# Reshaping a minibinder against UPF0102 protein SAMN02746066_01229

The target is the bacterial UPF0102 protein SAMN02746066_01229.

Target sequence: MGEYNKRKIGSEKEKVAASYLINQGYSIVEMNFFSRNGEIDIIARDANYLVFVEVKYRKDQKLGFAVEAVNYGKMQSIIRTARYYMYSHGYAEDTPCRFDVVAIQGSEVSLIQNAFGQ

Starting binder: SPEERVKESLRRLLREGRALVESRGPLTPEKRTFVARVLYRLAFLESDPEAARLARELIEASEARDAERIGRVLREIEDYLRSQ

The predicted pose of the binder on its target:
């Protein structure tokens, strides 16, 4: 598997997550937002919330939650990147926002709303 | 401080989720999601050995799908937060 194949596989998982979120009533705003602060897999709206979504993928079926991959540094990077996104896109300071996780394990997709944040 | 904000967020989560903390019976998807929310917040407190221990115990209880043990660890987390 080359680097191109890893990005293509990651893109497919993000498409699966986006489709899942749409079926849950979310509207997709943007995918794969990149900045110097980090990246955000999916940016969406759920009712009046602006939602920043991390997509996690596990090949094996050993873990029913995506909790073993909890990474403080990654979560901080996502929070900083979301703040930058909101600022650079003119969102009001009081815009409701939320951080969700979509976990994909094998063929199973699960959503952890309000998974983290400050 | 960032740590104090996380502790307050965790206190609010546990307070609002009292029914889930106290629920009995099989582990529901709703309770699993609630446990995950608790674990993500504990990760921000990982520099405190007691918070780290509680996170490991909650993970173990969750992986075992041991509803009674999950309930006990959630209450220990509440006790930890009260001591803060």
């Amino acid at each position: 598997m080359g680097e191109y194949n890893k990005r293509k596989i990651g893109s497919e998982k993000e498409k699966v997550a986006a489709s899942y979120l749409i079926n849950q009533g979310y509207s997709i705003v943007e995918m794969n937002f990149f900045s110097r602060n980090g990246e955000i897999d999916i940016i969406a709206r759920d009712a009046n919330y602006l939602v920043f979504v991390e997509v996690k993928y596990r090949k094996d079926q050993k873990l029913g939650f995506a909790v073993e991959a909890v990474n403080y540094g990654k979560m901080q990077s996502i929070i900083r990147t979301a703040r930058y996104y909101m600022y650079s896109h003119g969102y009001a300071e009081d815009t409701p926002c939320r951080f969700d996780v979509v976990a994909i394990q094998g063929s199973e997709v699960s959503l952890i709303q309000n998974a983290f944040g400050q | 401080s960032p740590e104090e904000r996380v502790k307050e967020s965790l206190r609010r989560l546990l307070r609002e989720g009292r029914a889930l903390v106290e629920s009995r019976g099989p582990l529901t998807p709703e309770k699993r999601t609630f446990v995950a929310r608790v674990l993500y917040r504990l990760a921000f407190l990982e520099s405190d050995p007691e918070a780290a221990r509680l996170a490991r115990e909650l993970i173990e209880a969750s992986e075992a799908r041991d509803a009674e043990r999950i309930g006990r660890v959630l209450r220990e987390i509440e006790d930890y937060l009260r001591s803060q």

All structures and binding outcomes here are computed, and none has been tested by experiment.

## R37Y and Y40V

On binder helix 2, R37 hydrogen-bonds to the backbone of target Q113, while Y40 rests against target V70, M75, A115 and F116. Should we expect the R37Y, Y40V variant to keep, gain or lose binding?

Result: It is predicted to lose binding, and the starting design stays. No reliable bound arrangement emerges. Valine is probably too short to replace the ring, and tyrosine may miss arginine's hydrogen bond.

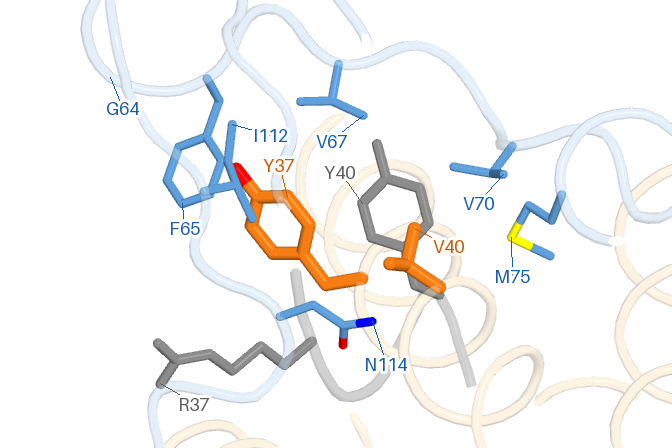
Y40V and R37Y near target V70, M75 and I112, with old side chains gray, new ones orange and target residues blue. The close-ups each come from a single predicted structure, whose polar contacts are dashed; some don't hold up in repeat predictions, and the text doesn't count them.

## R32F, I59D and E63W

Binder R32, on helix 2, grazes target F65, while I59 and E63, on helix 3, brush target V67 and L63 respectively. True or false: R32F, I59D and E63W together cost some binding?

Result: True, predicted binding falls, and the substitutions are dropped. The binder cannot be placed with confidence. Such faint contacts explain little, though aspartate's charge may sit poorly beside a valine.

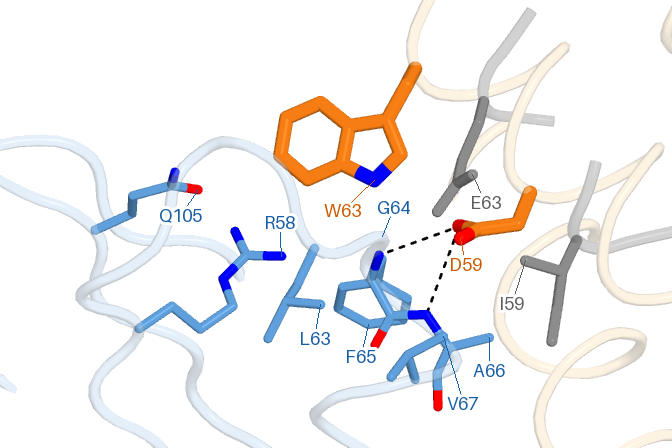
E63W and I59D near target L63, F65 and V67.

## Y40F and E46V

Binder Y40 covers the hydrophobic patch around target M75, and loop residue E46 just reaches target Y72. Is Y40F with E46V a favourable change?

Result: No, it is predicted to be unfavourable, so the starting design stands. The model finds no convincing complex. Phenylalanine lacks only tyrosine's hydroxyl, which may therefore matter, but the loop substitution could equally be responsible.

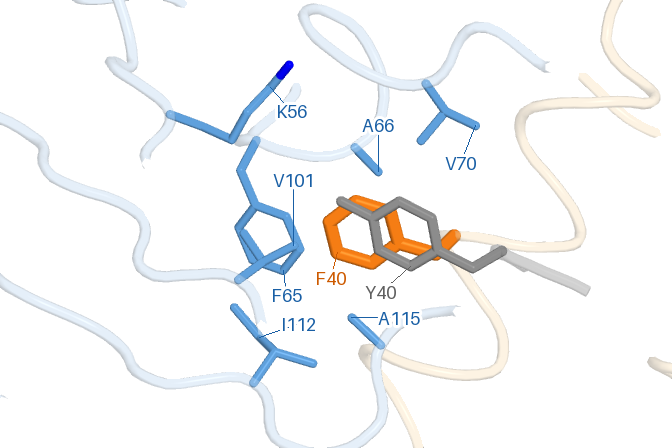
Y40F near target F65, V70 and A115.

## T33K and A36I

Binder T33 and A36, a turn apart on helix 2, both lean on target I112. Do T33K and A36I damage binding?

Result: They don't; predicted binding improves greatly, making this the best design so far. K33 still touches I112 and adds a hydrogen bond to the backbone of target L111, while I36 meets target F65 and I112. Elsewhere, binder V6 reaches target Q118, binder L27 meets target F65, and binder Y40 bonds to the backbone of target E68, though binder L39 leaves target V67. Lysine's reach probably suits the target strand, and isoleucine likely buries more nonpolar surface than alanine. Their contributions cannot be separated.

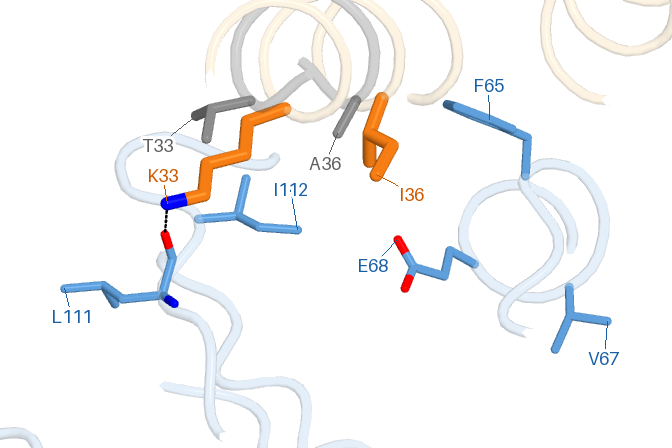
A36I and T33K near target F65, L111 and I112.

## R37E and E63D

Binder R37 now lies against target I112 and N114 and bonds to the Q113 backbone. Binder E63 skims target K62, F65 and A66. With R37E and E63D, is binding kept, gained or lost?

Result: A large loss is predicted, and neither substitution is kept. No dependable binding mode appears, plausibly because glutamate cannot donate a hydrogen bond to a backbone carbonyl as arginine can.

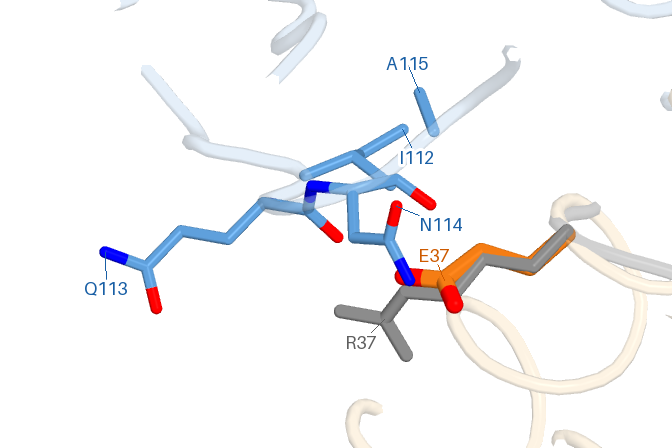
R37E, overlaid on the earlier pose, near target I112, Q113 and N114.

## R32Q, L39I and E46R

Binder R32 touches target L63 and F65, bonds to the L63 backbone and forms a salt bridge with target E68. Binder L39, also on helix 2, contacts F65, and binder E46 grazes target Y72. True or false: R32Q, L39I and E46R weaken binding?

Result: False; predicted binding improves, and all three are carried forward. R46 settles against Y72, but Q32 and I39 make no lasting target contact. Binder L27 and V35 also release F65, and binder Y40 loses its bond to E68. Arginine's flat, charged end may suit the aromatic ring, though the contacts hardly explain a gain amid these losses.

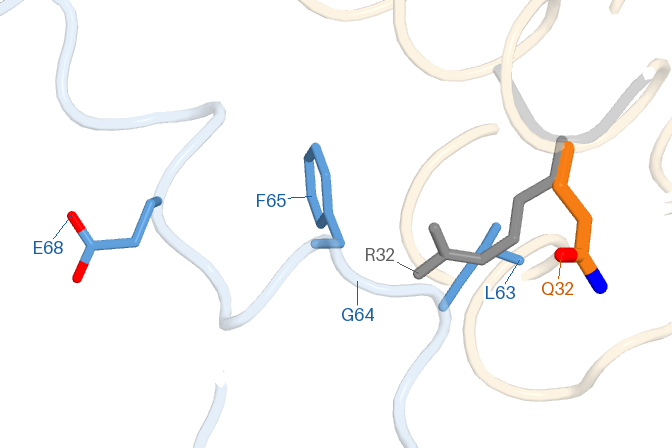
R32Q near target L63, F65 and E68.

## I36Y, R37I and R41S

Binder I36 rests on target I112, and binder R37 spans I112 to N114. Further along helix 2, R41 hydrogen-bonds to the backbones of target N114 and A115 and to the N114 side chain. Do I36Y, R37I and R41S favour binding?

Result: No, the prediction is strongly unfavourable, and the variant is set aside. Its position on the target is uncertain. Losing both long hydrogen-bond donors is a likely cause, and tyrosine may crowd I112.

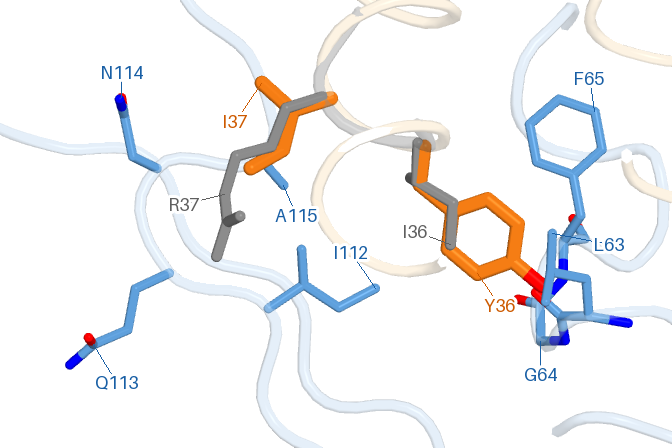
I36Y and R37I, overlaid on the earlier pose, near target F65, I112 and Q113.

## F44N, I59Y and E63S

F44, on binder helix 2, nestles among Y72, M75 and I79 of a target helix. Binder I59 has no regular partner, and binder E63 brushes target V67. Do F44N, I59Y and E63S harm binding?

Result: They do; predicted binding suffers badly, and they are discarded. N44 hydrogen-bonds to target Q76, Y59 contacts V67 and bonds to its backbone, and S63 grazes target A66. These new bonds apparently cannot repay the loss of a ring in a hydrophobic patch.

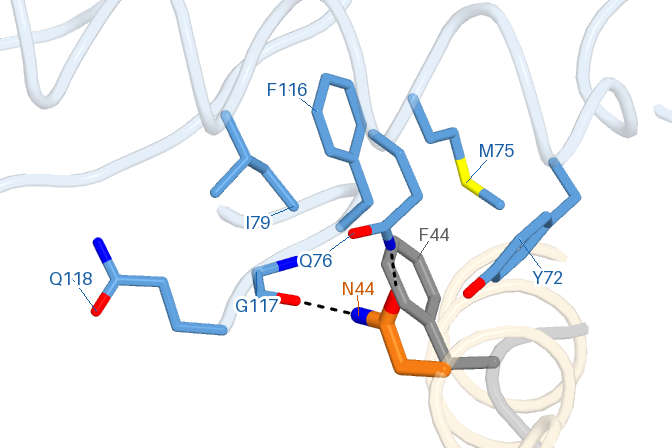
F44N near target Y72, M75, Q76 and I79.

## R37K and I39M

Binder R37 touches target I112 and N114 and bonds to the Q113 backbone, whereas binder I39 has no stable contact. Would R37K with I39M keep, gain or lose binding?

Result: It is expected to lose binding and is not retained. K37 lies against target I112 and A115, and M39 reaches target V67. However, the Q113 bond disappears, as does the bond from binder R41 to the N114 side chain. Positive charge alone may be insufficient at position 37.

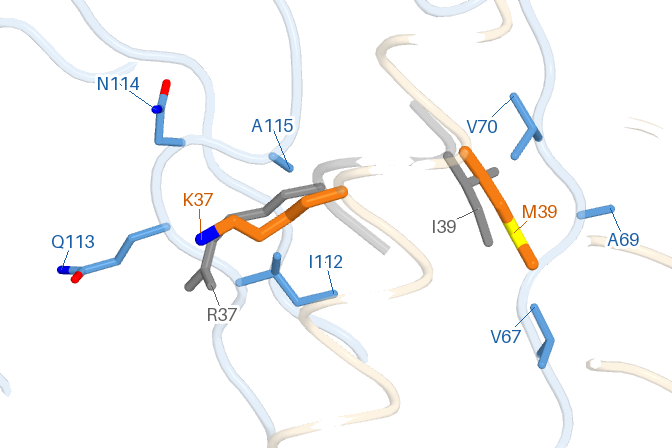
R37K and I39M near target V67, I112, Q113 and A115.

## Q32E and I59F

Neither Q32 nor I59 of the binder touches the target consistently. True or false: Q32E and I59F cost some binding?

Result: True, modelled binding declines, so both are left behind. F59 gains contact with target V67, while E32 remains unengaged. The contacts do not explain the decline.

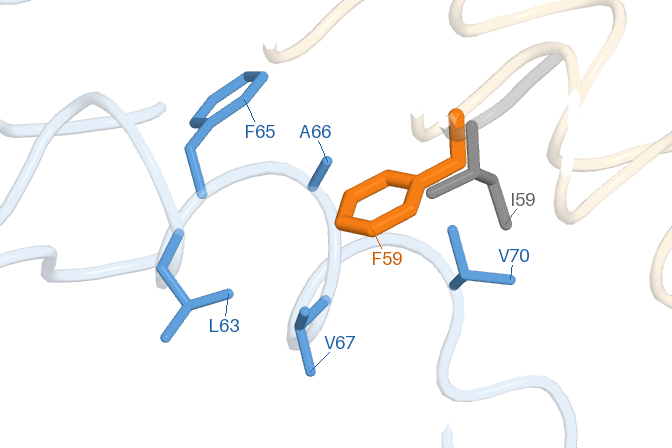
I59F near target F65, V67 and V70.

## E3P and K7R

E3 and K7 sit on binder helix 1, with no persistent target contact. Is E3P with K7R favourable?

Result: Yes, it is predicted to be favourable and becomes the best design so far. Neither new residue engages the target steadily, so contacts offer no explanation. Proline might steady the start of the helix, but that is conjecture, and R7 could matter as much.

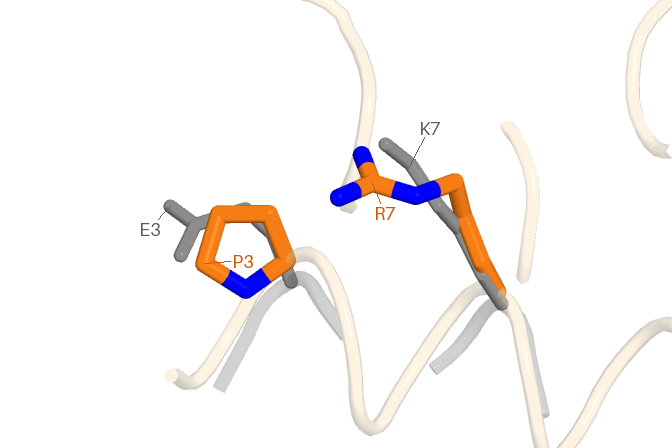
E3P and K7R, with no target residue close enough to draw.

## R41A and F44Y

Binder R41 bonds to target N114 and A115, and binder F44 sits against target Y72, M75 and I79. Do R41A and F44Y damage binding?

Result: They do; computed binding drops sharply, and the pair is rejected. No trustworthy complex forms in the model. Alanine's side chain cannot hydrogen-bond, and tyrosine's hydroxyl may fit the nonpolar patch poorly.

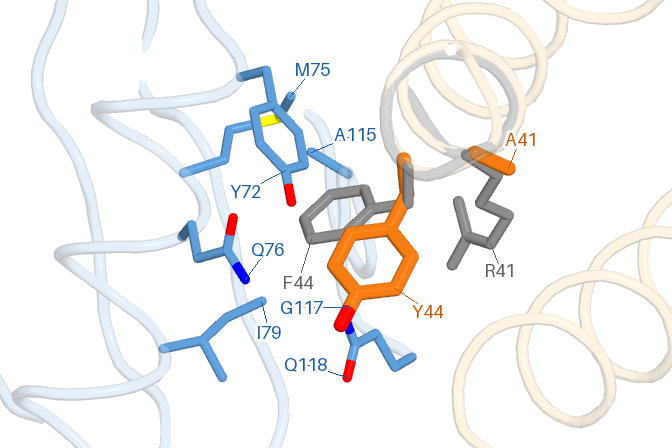
F44Y and R41A, overlaid on the earlier pose, near target Y72, M75, I79 and A115.

## F44Y, I59V and S62N

Binder F44 occupies that same patch, while I59 and S62 on helix 3 lack steady partners. With F44Y, I59V and S62N, does binding hold, rise or fall?

Result: It is predicted to fall steeply, leaving the best design so far unchanged. Y44 only skims target Y72 and Q76, V59 brushes target A66 and V70, and N62 rests on A66. Position 44 loses its packing even with binder R41 present, which suggests the hydroxyl is unwelcome, although the other substitutions may contribute.

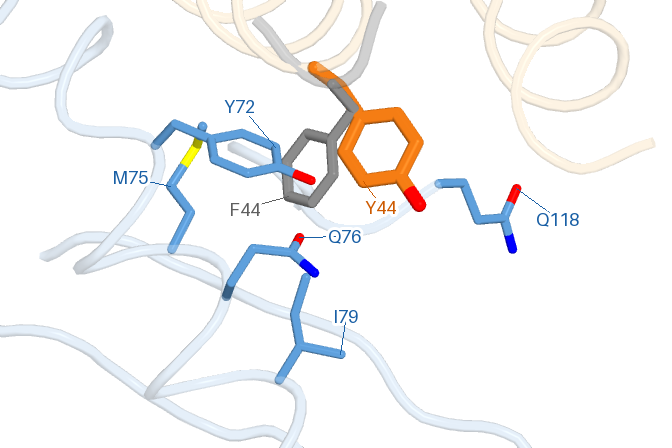
F44Y near target Y72, M75, Q76 and I79.

## K33S and R46E

Binder K33 bonds to the backbone of target L111 and touches I112, while binder R46 leans on target Y72. True or false: K33S and R46E reduce binding?

Result: True, the predicted loss is large, and K33 and R46 stay. The model cannot settle on a placement. Serine is probably too short to reach L111, and glutamate at position 46 only grazes Y72 in earlier designs.

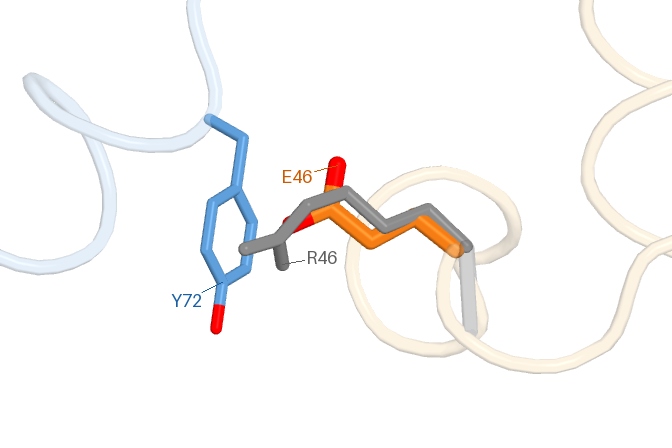
R46E, overlaid on the earlier pose, beside target Y72.

## I36V and R41L

Binder I36 presses on target I112, and binder R41 bonds to target N114 and A115. Is I36V with R41L a helpful change?

Result: No, it is modelled as highly unfavourable and goes no further. The bound arrangement is unresolved. Leucine cannot supply arginine's hydrogen bonds, and the smaller valine may loosen contact with I112.

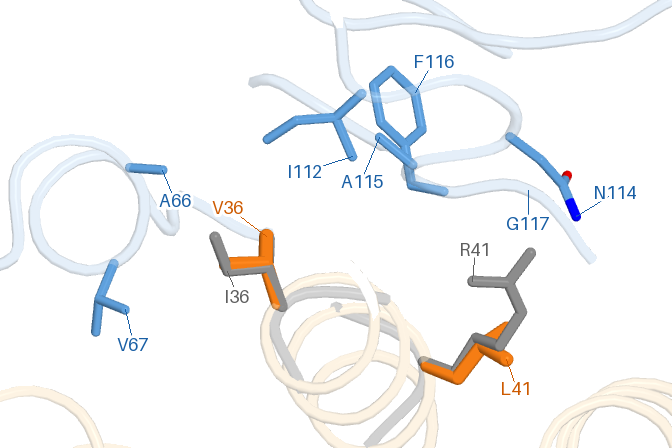
R41L and I36V, overlaid on the earlier pose, near target I112, N114 and A115.

## K33R and R41F

Binder K33 holds target L111 and I112, and binder R41 holds target N114 and A115. Do K33R and R41F impair binding?

Result: They do; predicted binding is far weaker, and neither is adopted. The binder shifts to a different pose, with R33 against target E108 and F41 against I112. The lost backbone bonds probably help align helix 2 along the target.

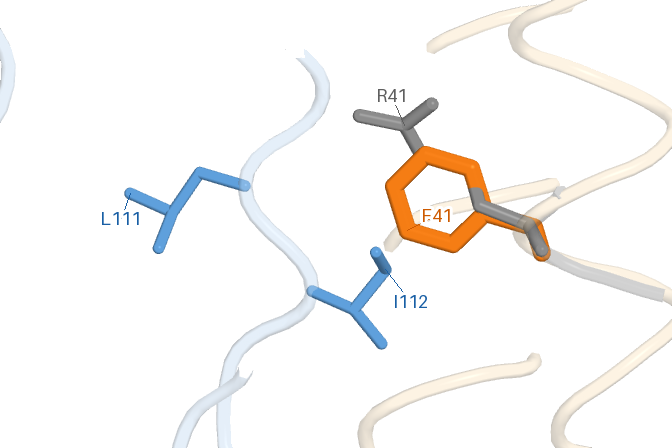
R41F near target L111 and I112, with the old binder overlaid on the new pose.

## What this target wants from a binder

The best design overall carries E3P, K7R, R32Q, T33K, A36I, L39I and E46R. Its interface is modelled with confidence, and it is predicted to bind far better than the start.

Final binder: SPPERVRESLRRLLREGRALVESRGPLTPEKQKFVIRVIYRLAFLRSDPEAARLARELIEASEARDAERIGRVLREIEDYLRSQ

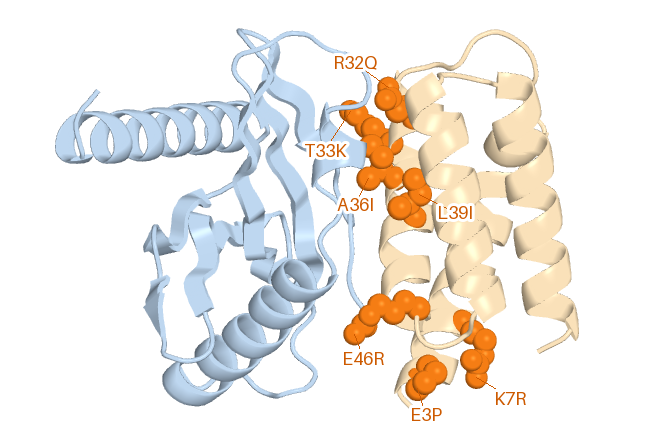
The whole final complex, with the target pale blue, the binder pale orange and side chains that differ from the start as orange spheres.

The predictions favour a helix that offers long hydrogen-bond donors to the target's backbone: binder K33 to target L111, R37 to Q113, and R41 to N114 and A115. They also favour well-fitted nonpolar packing, with binder I36 on target I112, Y40 on M75, A115 and F116, and F44 on Y72, M75 and I79. At the edges, binder R46 meets target Y72 and binder V6 meets target Q118.

The predictions argue against replacing binder R37, even with lysine, or R41, and against shortening K33, removing the Y40 hydroxyl, adding polarity at position 44 or returning an acid to position 46. Extra contacts from helix 3 bring no predicted gain in the variants that make them. Because every variant combines substitutions, each of these preferences remains an inference, best supported at positions 37, 41 and 44, where different replacements consistently accompany weaker predicted binding.